User: The target is the divalent-cation tolerance protein CutA from unclassified Methanomassiliicoccales.

Target sequence: MYCSVLVTAPDLRTARDIGRTMVERGLAACVNIWEVSSIYRWKGEVHEGPEAAMLFKVPREGFDALRSAILEVHPYEVPCIVGYAITAGHPPYLDWISESAPPSGGEAQKPRRTGNDLIGR

Starting nanobody, numbered sequentially along the chain: QVQLVESGGGLVQAGGSLRLSCAVSGRLPRKSATGWFRQAPGKEREFVATIMRIGDTTLYADSVKGRFTISRDTAKNMVFLQMNSLKIEDTALYYCAVAEAIYGPGVYIAGQYDYWGQGTQVTVSS

Predicted complex (target, then binder):
């Protein structure tokens, strides 16, 4: 089982930094990143503002590890992190996801709390 | 609890520069943000810039991108707004504000900021 994980971030730079870190740590096989306009309700009012979206590809078993790692470095207290089941896919591409982001941290590194990967960019 | 003191406002010619300072007293949570809002006479308060503590993520209103830079000195518990290439339309009362947490994409919303300074006047003349 595989899933796509949608995550939003304040801007493109933040999305790229988070996305790169997760892929380098083997927590996701890849991430697609693009700019979005977000429309949302806050205290009874509707607001609009720019954000960036990230779409990660992972084995289903890797979702919780990815989510936890994102939460450690994401600037929002309650970020959008939403998983979508991949019900069909090109089989060699799905195999590549498993090879590139194996569950239980195949080649993943965890310098996370003090991590140089996220400080001093 | 958290108190904010702005300084650095004043009168400046168009094209000039000013640096605003915000001294923050008290301890801030890890996912807090400190930002600047401004209000011109007869207008609603508008977002200018913010710096989020996680990753020192900085965000700017479109109207100030490339001209203003927000930064933080953690040791002194201060936040700065460097304002370059000032325009007459930048004239406003500038407020420092702190949000203890930003929920979702709400960093642009004044209502997410819990603490506010008294404001410092910036006046840009031609």

All structures and outcomes here are computed predictions, untested by experiment.

Binder Met52 touches target Pro10, Pro75 and Tyr76, binder Thr57 touches target Pro10, and binder Ala110 has no steady partner. Gain, loss or no change from M52F+T57N+A110E?

Expert: No real change is predicted, so the starting nanobody remains the working design. Phe52 lacks the contact with target Tyr76, Asn57 shifts to target Thr14, and Glu110 stays unengaged. Small gains and losses may cancel.

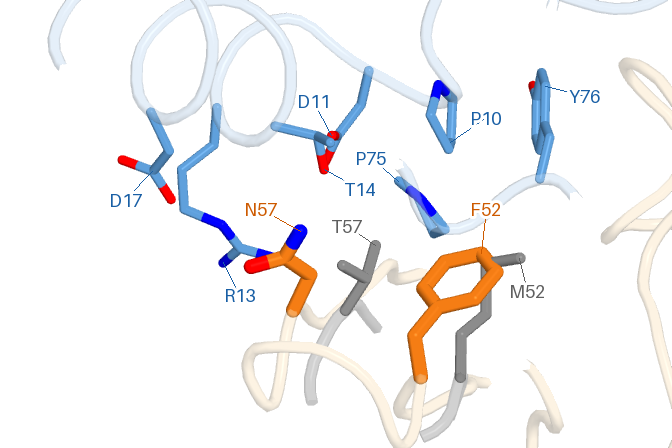
T57N and M52F near target Pro10, Thr14 and Pro75, with old side chains gray, new ones orange and target residues blue. Here and below, any dashes link polar atoms that lie close in one sampled model; the discussion ignores those that don't recur across predictions.

User: Binder Gln112 rests on target Trp42. Does the Q112W mutant bind more tightly or more loosely than the working design?

Expert: More loosely, by prediction, and it is dropped. The mutant cannot be placed reliably on the target. A rigid indole may be too bulky here.

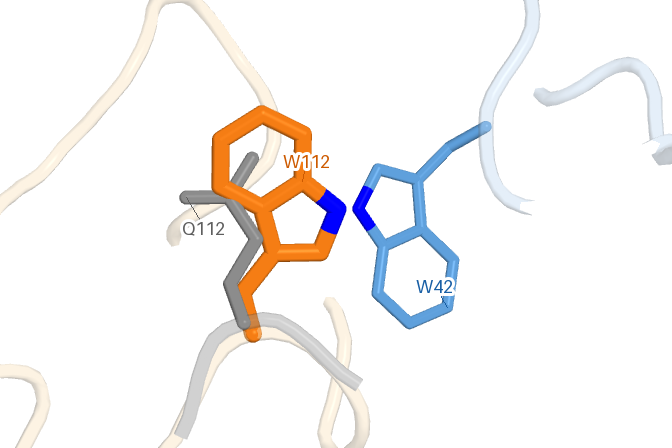
Q112W beside target Trp42.

User: Binder Ile54 touches target Val73 and Pro75, binder Tyr103 meets target Glu77 and Val78, and binder Gly111 grazes target Trp42 and Lys43. Is I54L+Y103E+G111A likely to make the binder stickier?

Expert: No, likely about the same, so the working design stays. Leu54 keeps only target Val73, Glu103 moves to target Trp42, and Ala111 remains peripheral. The tyrosine seems dispensable in this combination.

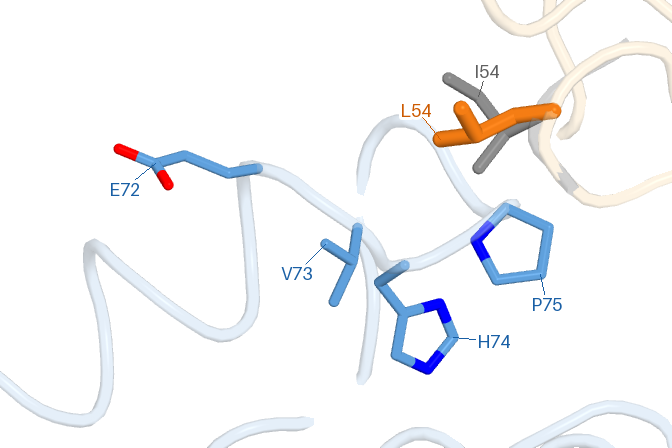
I54L near target Val73 and Pro75.

User: How would you characterise the impact of Y103F+G111D+Q112M on the bound state? The old residues meet target Glu77, Val78 and Trp42, and graze Lys43.

Expert: It is predicted to be stabilised, and this mutant becomes the working design. Phe103 touches target Trp42 as well as Glu77 and Val78, Asp111 makes a backbone hydrogen bond with target Lys43, and Met112 stays against target Trp42. A more hydrophobic surround for that tryptophan may help, though no single mutation can take the credit.

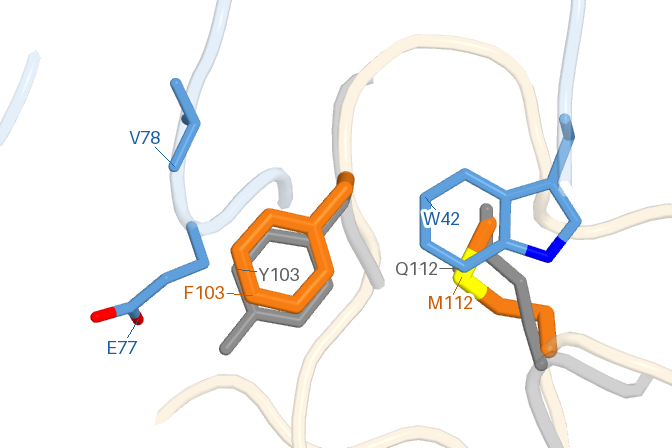
Y103F and Q112M with target Trp42, Glu77 and Val78.

User: Binder Gly106 only brushes target Tyr40. Gain, loss or no change from G106A?

Expert: A predicted gain, and it is carried forward. Ala106 sits against target Trp42, while binder Thr57 now touches target Pro10 and hydrogen-bonds to Thr14. The methyl probably fills a small gap beside the indole and may steady the CDR3 loop.

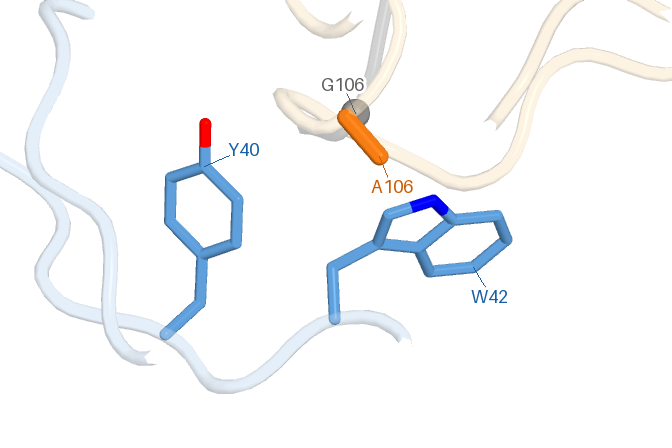
G106A with target Tyr40 and Trp42.

User: Binder Gly104 lightly touches target Glu51 and Tyr76. Does G104A tighten or loosen binding?

Expert: It loosens predicted binding greatly, so glycine stays. Ala104 does pack against target Tyr76, and contacts appear elsewhere, so these do not explain the loss. The loop may need a backbone shape that glycine adopts more easily.

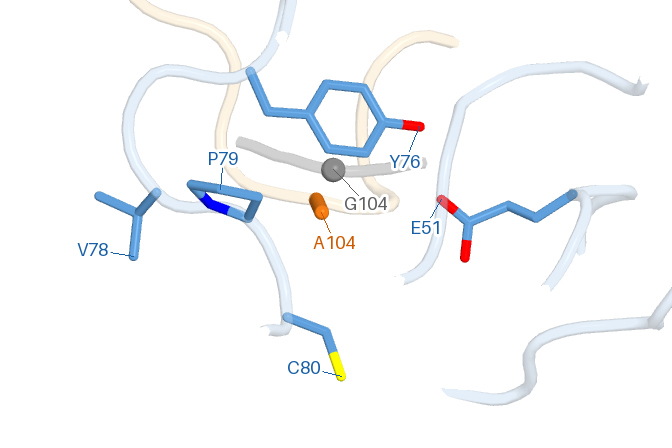
G104A near target Glu51, Tyr76 and Val78.

User: Binder Ala101 touches target Glu77, and binder Ala106 target Trp42. Is A101I+A106T likely to make the binder stickier?

Expert: No, it is expected to be far less sticky, and both alanines stay. Ile101 reaches target Tyr76 and pairs backbones with Glu77, and Thr106 adds target Tyr40. However, binder Phe103 loses target Glu77, and binder Asp111 loses target Lys43. The branched side chains may displace the loop.

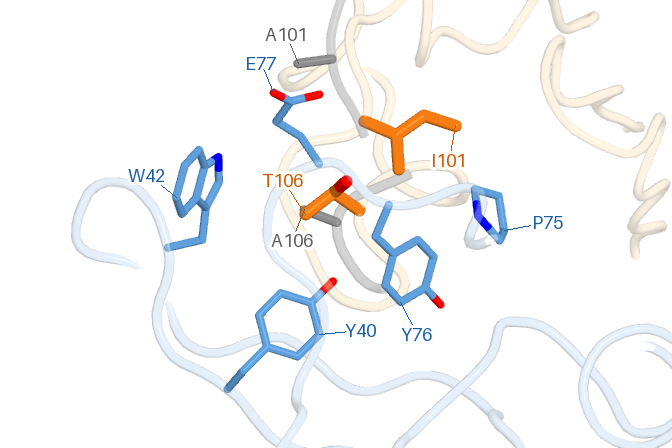
A106T and A101I near target Tyr40, Trp42, Tyr76 and Glu77.

User: Binder Asp56 has no lasting contact, while binder Ile109 touches target Trp42 and His47. How does D56G+I109L affect the bound state?

Expert: The modelled complex is stabilised, and both mutations join the working design. Leu109 touches target Tyr40 as well as Trp42 and His47, while Gly56 has no steady partner. Leucine may fit this aromatic patch better, but removing a charge or freeing the backbone at 56 could also contribute.

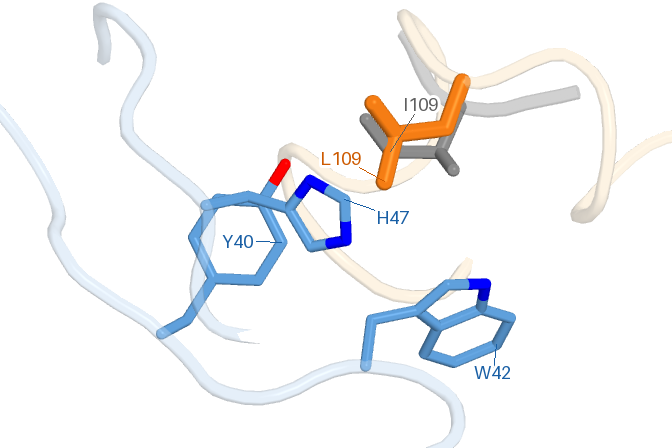
I109L with target Tyr40, Trp42 and His47.

User: Binder Leu59 lies on target Pro10 and Asp11. Binder Ile102 lies on target Pro75 and Tyr76 and pairs backbones with Glu77. Gain, loss or no change from L59Y+I102S?

Expert: A large predicted loss, so neither is kept. Tyr59 hardly reaches the target, and Ser102 retains the backbone bond without the packing. Binder Pro105 also loses its hydrogen bond to target Tyr40. Reduced hydrophobic contact at either site is a plausible cause.

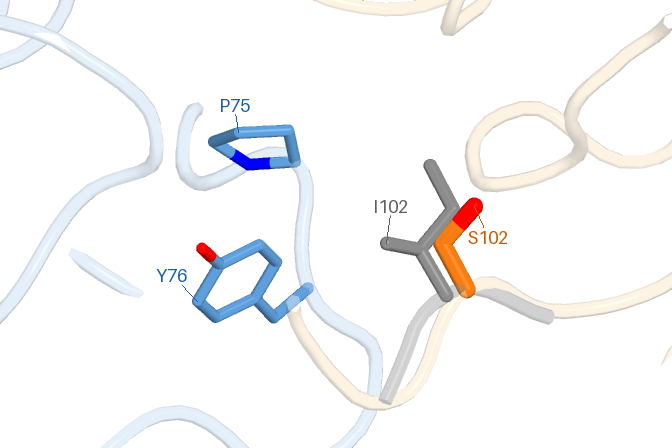
I102S near target Pro75 and Tyr76.

User: Binder Lys31 hydrogen-bonds to the backbone of target Leu71, His74 and Tyr76 and touches Pro75. Does the K31I mutant bind more tightly or more loosely?

Expert: Far more loosely in the prediction, so lysine stays. Ile31 holds no steady contact, and binder Arg30 trades its bond to the target Glu72 backbone for a salt bridge with Glu77. Lysine's ammonium group probably anchors a cluster of carbonyls at a helix end, which isoleucine cannot do.

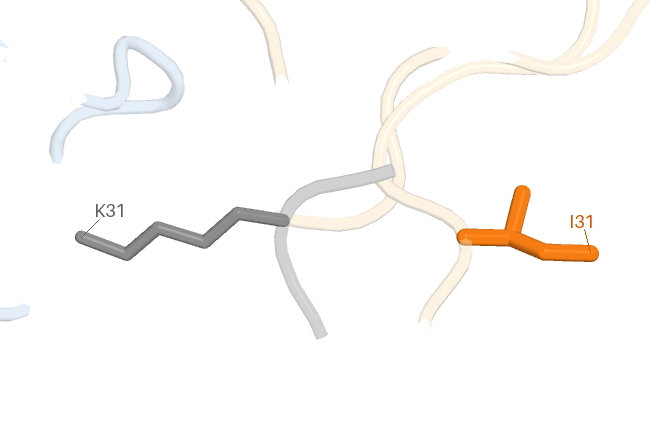
K31I, with the old binder laid onto the new pose.

User: Binder Pro105 touches target Tyr40 and Glu51, with a backbone hydrogen bond to Tyr40. Is P105R likely to make the binder stickier?

Expert: No, it is predicted to be less sticky and is set aside. Arg105 keeps those contacts and adds target Gly49 and Pro50, but binder Phe103, Tyr108 and Leu109 lose target Val78, Pro50 and Tyr40, respectively. Proline's rigid ring may hold its neighbours in place.

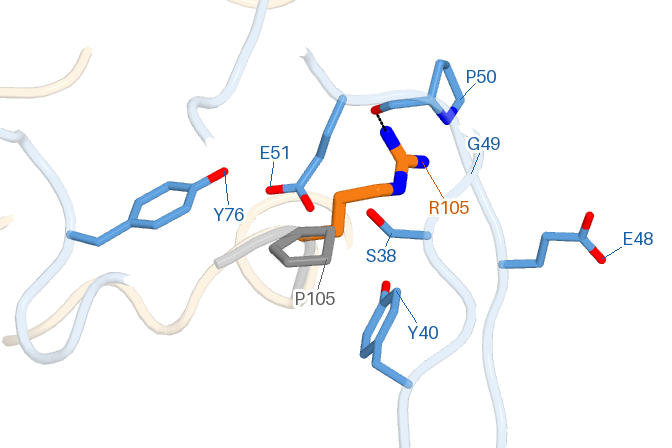
P105R near target Tyr40, Gly49, Pro50 and Glu51.

User: Binder Ala106 and Leu109 cover the target's aromatic patch around Trp42, and binder Asp111 bonds to target Lys43. What does A106L+L109H+D111E do to the bound state?

Expert: It is computed to be destabilised, so the working design stands. Leu106 and His109 both engage target Tyr40, the latter with a hydrogen bond. Yet Glu111 lacks the bond to target Lys43, and binder Phe103 leaves target Trp42. Crowding or added polarity may be responsible.

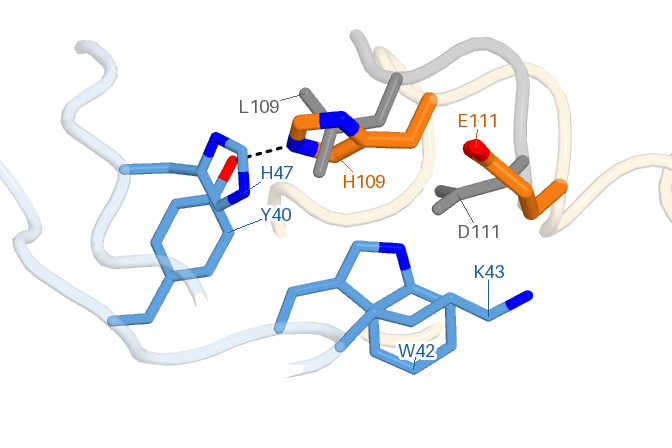
L109H and D111E with target Tyr40, Trp42, Lys43 and His47.

User: Binder Ile102 meets target Pro75 through Glu77, while binder Ala106 and Asp111 meet target Trp42 and Lys43, respectively. Gain, loss or no change from I102Y+A106L+D111Y?

Expert: A large computed loss, and the mutant is discarded. No dependable binding arrangement emerges. Three larger side chains may overfill the interface, but their effects cannot be separated.

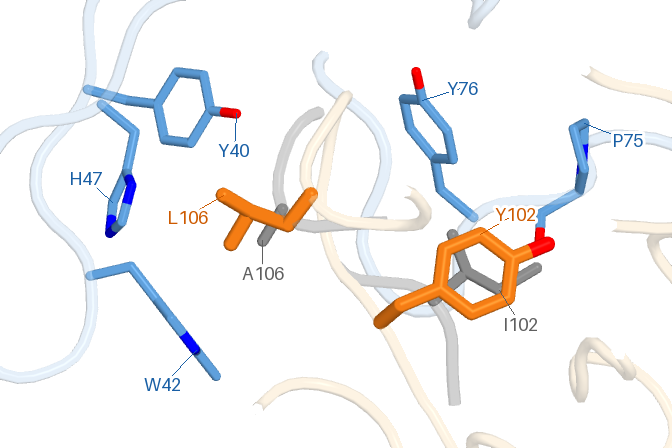
I102Y and A106L near target Tyr40, Trp42, Pro75 and Tyr76.

User: Binder Leu59 touches target Pro10 and Asp11, while binder Phe103 and Leu109 share target Trp42, among other contacts. Is binding tighter or looser with L59I+F103I+L109D?

Expert: Much looser, as modelled, so none is adopted. Ile59 loses target Asp11 and Ile103 loses target Glu77. Asp109 hydrogen-bonds to target Tyr40 and His47, which may not repay the cost of taking a charge out of water. Any of the three could contribute.

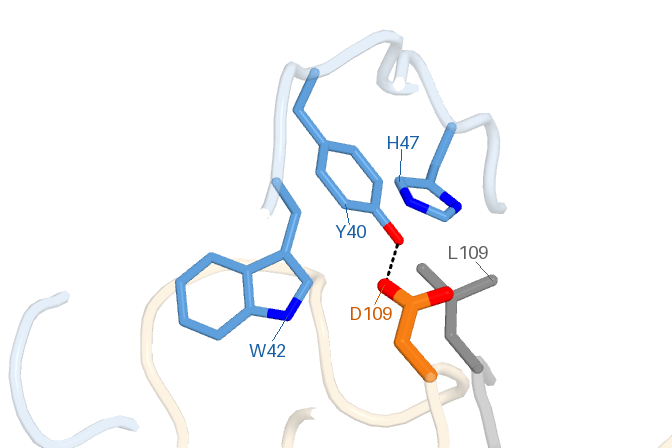
L109D with target Tyr40, Trp42 and His47.

User: Binder Lys31 bonds to the target backbone around His74, and binder Pro105 sits on target Tyr40 and Glu51. Is K31L+P105R likely to make the binder stickier?

Expert: No, far weaker binding is expected, and the working design is retained. The mutant's placement is too uncertain to read contacts from. The result agrees with the separate losses on replacing Lys31 and introducing Arg105.

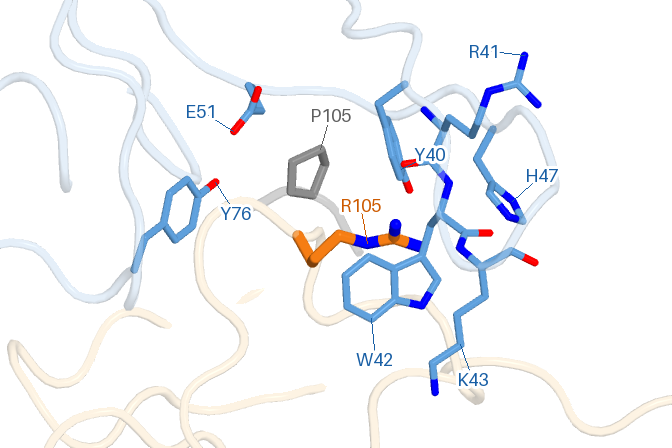
P105R near target Tyr40, Trp42 and Glu51, with the mutant laid onto the earlier design's pose.

User: Which design is best overall, and what does this target want?

Expert: The best carries D56G+Y103F+G106A+I109L+G111D+Q112M. It is predicted to bind far better than the start, with a confidently modelled interface.

Its sequence: QVQLVESGGGLVQAGGSLRLSCAVSGRLPRKSATGWFRQAPGKEREFVATIMRIGGTTLYADSVKGRFTISRDTAKNMVFLQMNSLKIEDTALYYCAVAEAIFGPAVYLADMYDYWGQGTQVTVSS

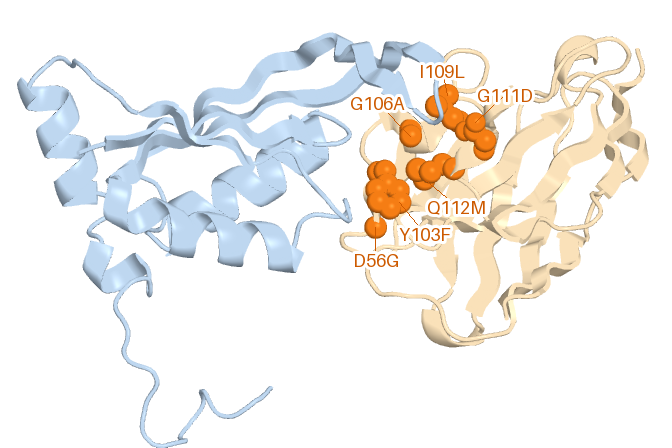
The whole final complex, target pale blue and binder pale orange, with side chains that differ from the start as orange spheres.

The predictions favor a lysine at binder position 31 to bond with the target backbone at Leu71, His74 and Tyr76. In CDR2, hydrophobic Met52, Ile54 and Leu59 cover the target around Pro10 and Pro75, with some substitution tolerated at 52 and 54. In CDR3, Ile102 combines packing with a backbone bond to target Glu77, while Gly104 and Pro105 appear to set the loop's shape.

Around target Tyr40, Trp42 and His47, they favor closely fitted nonpolar side chains: binder Phe103, Ala106, Leu109 and Met112, with Asp111 alongside at target Lys43. Of these, only Ala106 shows its benefit in isolation.

They disfavor a hydrophobic replacement for binder Lys31, alanine at 104, arginine at 105 and tryptophan at 112. Less certainly, because the evidence comes from combined mutations, they disfavor replacing Leu59 or Ile102, going larger than alanine at 101 or 106, and putting a polar residue at 109. Extra contacts are a poor guide when they come at the expense of the loop's existing fit.